Q: The target is a host attachment protein from Alphaproteobacteria.

Target sequence: MSHGPQKMLWVAVIDGSKGLIYRNEGDAKHPVLKPVEIDKQDVPQSQDIVSDRPGRKSDGLHGQRSAMDEGDPHEQQEKRFVEDIAEFLNAASHKDEFDEILIYAASRSLGIIRPKYHVELQKRVRGEFDLDVVNEPVNELEKRVSAALSPS

Starting antibody Fv, numbered sequentially along each chain: VH: QVQLVESGGGVVRPGRSLRLSCAASGFTLSDYFMNWVRQAPGKGLEWVAYINRNYDGPYYRDSVKGRFTISRDDSKNTLYLQMNSLRTEDTAVYYCARDTLLRNPNGKKTFAMDVWGLGTTVTVSS VL: DIVMTQSPLSLSVTPGEPASISCRSSQSIQVSTDKNLLDWYLQKPGHSPQLLIYLGKNRHSGVPDRFSGSGSGTEYTLKISRVEAEDVGVYYCMQQLYWPLTFGQGTKLEIK

A: Every structure and effect on binding here is a computed prediction, not a measurement.

Q: VL Y98 rests against target H118. How does Y98I fare compared with the starting baseline?

A: It is predicted to fare far worse, and no reliable binding pose emerges. Isoleucine probably cannot replace the flat ring that lies against histidine.

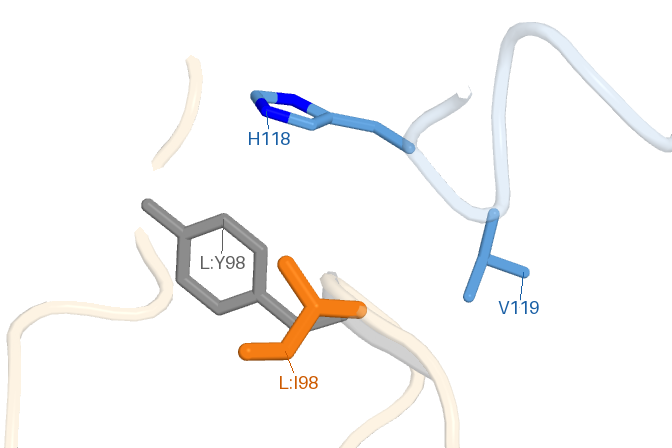
VL Y98I overlaid on the baseline pose near target H118 and V119, with the old side chain gray, the new orange and target residues blue. Here and below, any dashes link polar atoms that lie close in one sampled model; a bond that most other predictions lack is treated as absent in the text.

Q: VH T110 hydrogen-bonds to target E120. Would swapping in T110N be an upgrade?

A: No, a large predicted downgrade. Asparagine only grazes E120. It can donate hydrogen bonds too, but apparently lacks the right geometry here.

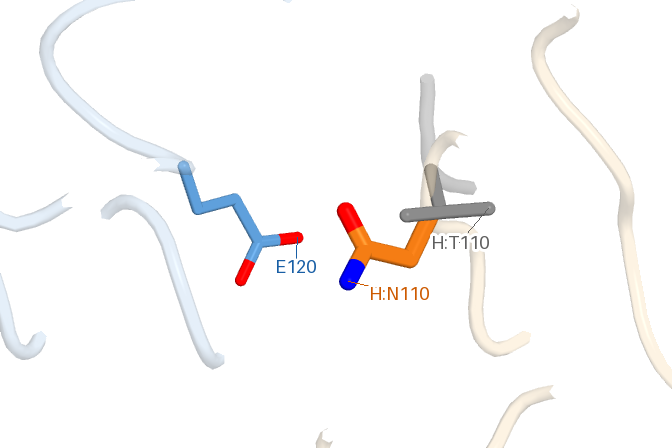
VH T110N beside target E120.

Q: VH Y50 packs against target K123, and VH D99 forms a salt bridge with it. Are Y50D and D99K together likely to harm binding?

A: Yes, they are predicted to be harmful. D50 takes up a bridge to K123, but K99 puts a positive charge nearby. The pose shifts, and among other changes VL K35 loses its bridge to target D96. Repulsion and lost packing may both contribute.

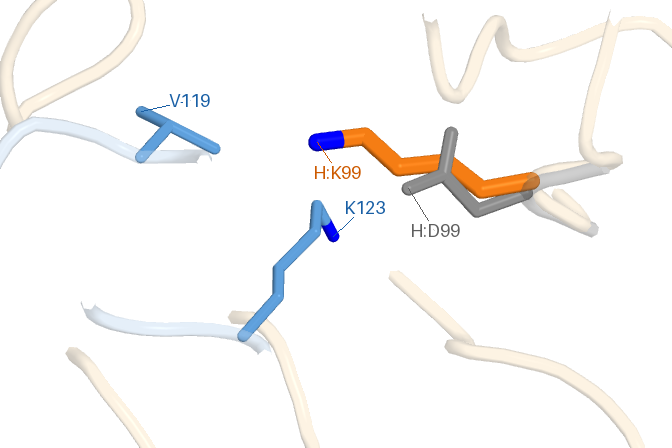
VH D99K near target V119 and K123, with the old binder overlaid on the new pose.

Q: VH N54 touches target R126 and hydrogen-bonds to its backbone. What happens if N54D is introduced?

A: Little change is predicted, so the baseline stays. Aspartate trades the backbone bond for a salt bridge with R126, seemingly an even exchange.

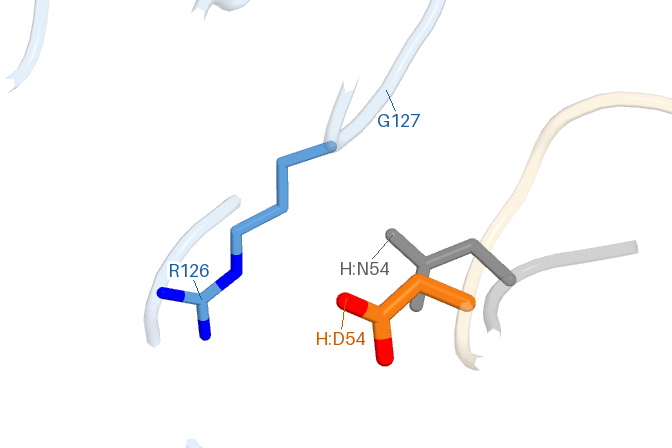
VH N54D beside target R126 and G127.

Q: VH K108 brushes target D96, while VH F111 lies against target K123. With K108F and F111V, is the complex more or less stable?

A: Far less stable in the prediction, with no dependable pose. Valine may be too small to cover the lysine's hydrocarbon stem, but the two mutations' effects cannot be separated.

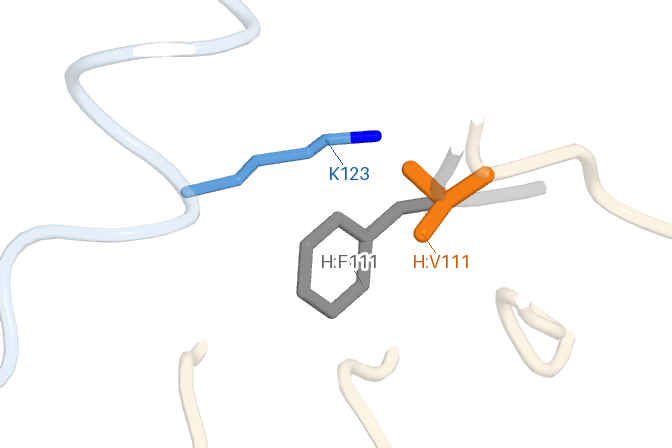
VH F111V beside target K123.

Q: Back to VH Y50 and its packing against target K123: how does Y50E alone compare with the baseline?

A: It is predicted to do far worse, and its placement is uncertain. Both designs with an acid here lose ground, suggesting that an opposite charge near K123 is no substitute for the ring.

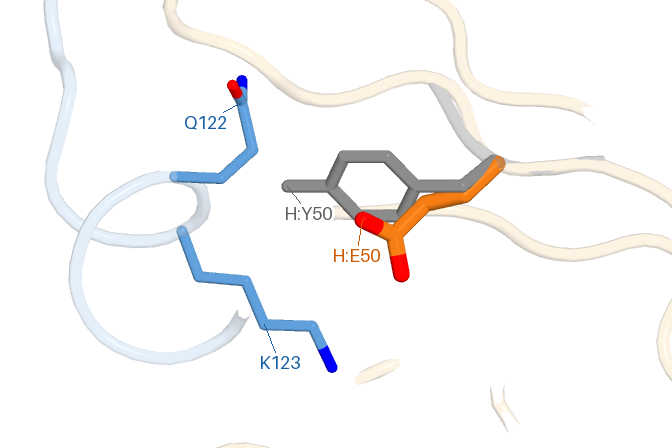
VH Y50E overlaid on the baseline pose near target Q122 and K123.

Q: Suppose VH D99W replaces the aspartate that bridges to target K123. Is that an upgrade?

A: No, a computed downgrade. Tryptophan contacts target V119 and K123, while VH Y50 switches its packing from K123 to target Q122. The added surface probably cannot repay the lost charge pair.

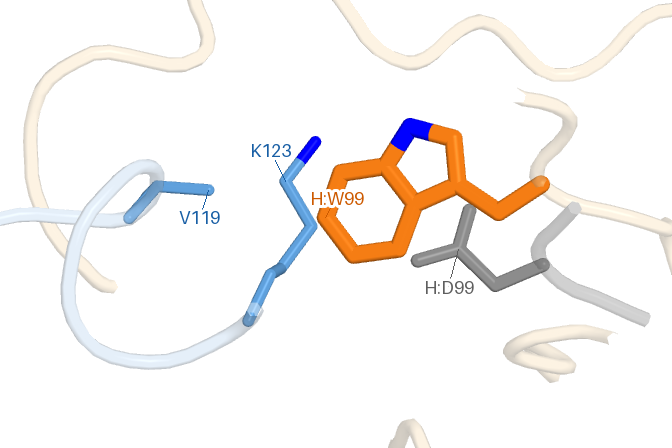
VH D99W beside target V119 and K123.

Q: VL K35 bridges to target D96 and E120, hydrogen-bonds to the target H94 backbone, and sits near the like-charged target R124. Is K35Y likely to hurt?

A: Yes, severe harm is predicted, leaving no trustworthy pose. Losing the lysine's pairing with the acids likely outweighs any relief from repulsion by R124.

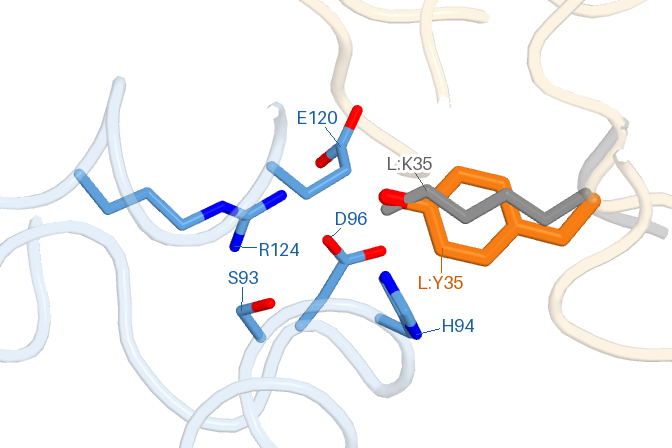
VL K35Y overlaid on the baseline pose near target H94, D96, E120 and R124.

Q: VH N52 only skims target Q122 and V125. What would N52Q do to binding?

A: Hardly anything, by the prediction, and it is not kept. The longer glutamine hydrogen-bonds to the Q122 backbone, but ordering a more flexible side chain may offset that gain.

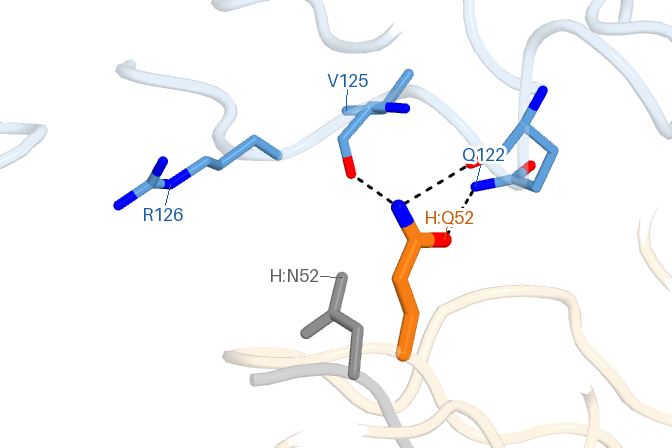
VH N52Q near target Q122, V125 and R126.

Q: VL L101 sits against target V119. Would L101W make the complex more or less stable?

A: Much less stable as modelled, with no convincing pose. Leucine suits this hydrophobic contact, and tryptophan is probably too bulky for the space.

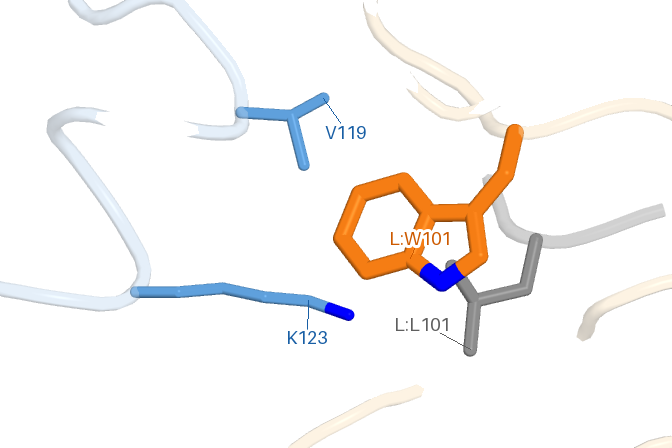
VL L101W near target V119 and K123.

Q: VH N54 still touches target R126 and bonds to its backbone. How does N54W fare against the baseline?

A: It is predicted to fare better and becomes the new baseline. Tryptophan gives up the hydrogen bond but spreads across target E100, V125 and R126. Since aspartate makes little difference, this patch seems to reward broad packing more than charge pairing.

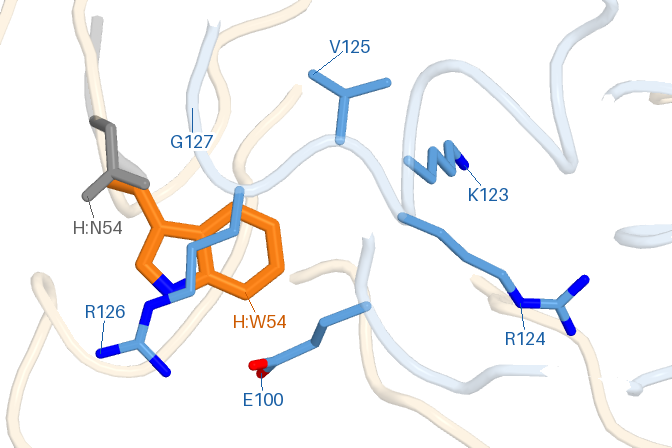
VH N54W near target E100, V125 and R126.

Q: VH D31 has no steady target contact, and VH F33 leans on target K123. Would adding D31N and F33H be an upgrade?

A: Yes, a predicted upgrade, and both join N54W in the baseline. Histidine keeps the packing and adds a hydrogen bond to the K123 backbone, while VL Q96 also gains a bond to K123. N31 still makes no steady contact. The polar ring is a plausible cause, though neither mutation is tested alone.

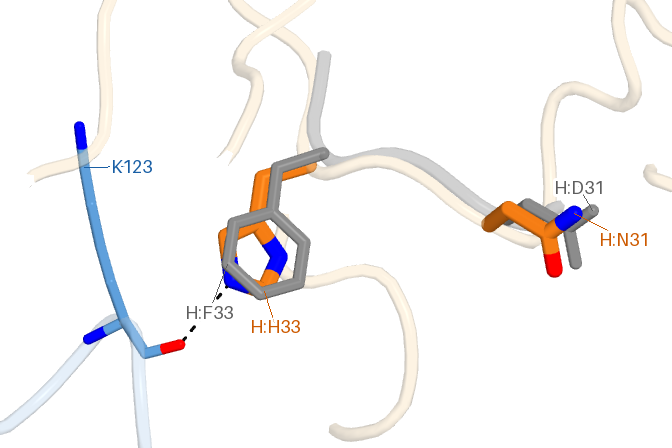
VH F33H and D31N with target K123.

Q: VH K109 lies against target D96, bonds to it through its own backbone, and forms a salt bridge with target D99. Is K109Y likely to be harmful?

A: Yes, it is expected to be very harmful, and no clear pose emerges. This acidic target loop probably needs the positive charge that tyrosine lacks.

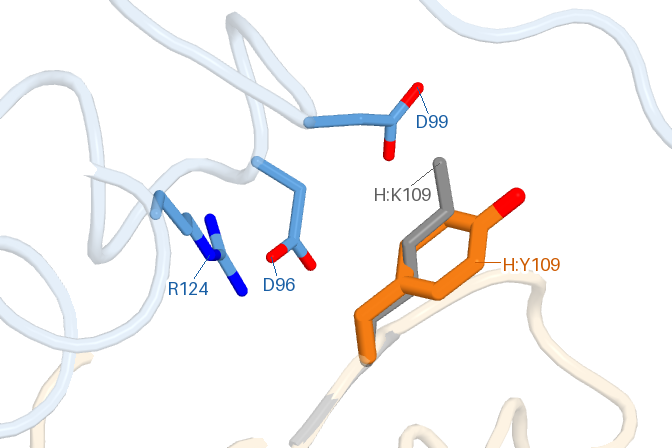
VH K109Y overlaid on the baseline pose near target D96, D99 and R124.

Q: Neither VH Y55 nor VL D34 touches the target consistently. What happens with VH Y55T and VL D34E?

A: Predicted binding barely changes, so neither is kept. T55 meets target G127 and VH W54 adds contact with target R124, while E34 stays unengaged. The contacts do not explain why no benefit follows.

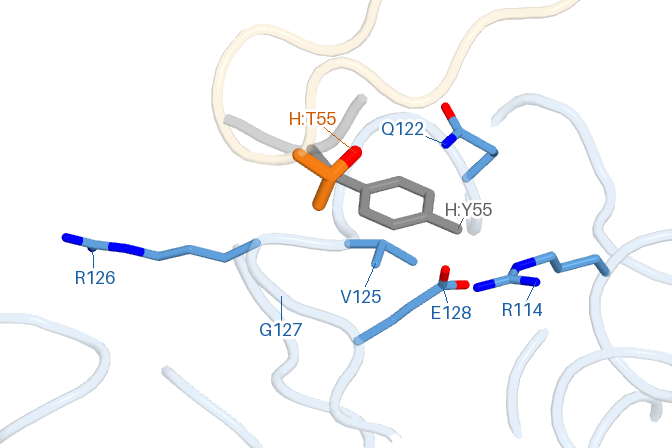
VH Y55T near target V125, R126 and G127.

Q: VL K57 also lacks a steady target contact. Would K57S leave the complex more or less stable?

A: About equally stable in the prediction, and the baseline stands. Serine makes no lasting contact either, so the position is probably too remote to matter.

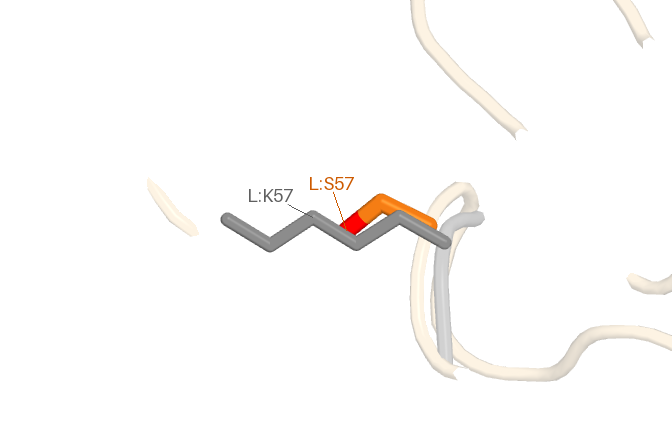
VL K57S, with no target residue close enough to draw.

Q: Which design is best overall?

A: The one carrying VH D31N, F33H and N54W. It is predicted to bind far better than the start, with a confidently modelled interface.

Its sequence: VH: QVQLVESGGGVVRPGRSLRLSCAASGFTLSNYHMNWVRQAPGKGLEWVAYINRWYDGPYYRDSVKGRFTISRDDSKNTLYLQMNSLRTEDTAVYYCARDTLLRNPNGKKTFAMDVWGLGTTVTVSS VL: DIVMTQSPLSLSVTPGEPASISCRSSQSIQVSTDKNLLDWYLQKPGHSPQLLIYLGKNRHSGVPDRFSGSGSGTEYTLKISRVEAEDVGVYYCMQQLYWPLTFGQGTKLEIK

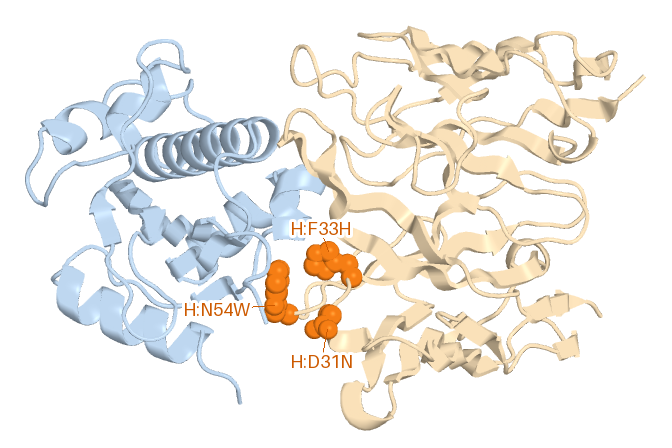
The whole final complex, with the target pale blue, the binder pale orange and side chains that differ from the start as orange spheres.

Q: What does this target want from a binder?

A: The predictions favor surrounding target K123 with an acid at VH 99 and rings at VH 33, 50 and 111, with histidine at 33 also reaching its backbone. The evidence for 33 and 111 comes only from paired mutations. They also favor lysines at VL 35 and VH 109 for the target's acidic D96, D99 and E120, and threonine at VH 110 to hydrogen-bond with E120.

For packing, they favor a ring at VL 98 against target H118, leucine at VL 101 against target V119, and a broad aromatic at VH 54 across target E100, V125 and R126. They argue against trading existing salt bridges for aromatic bulk, putting an acid at VH 50, or crowding VL 101.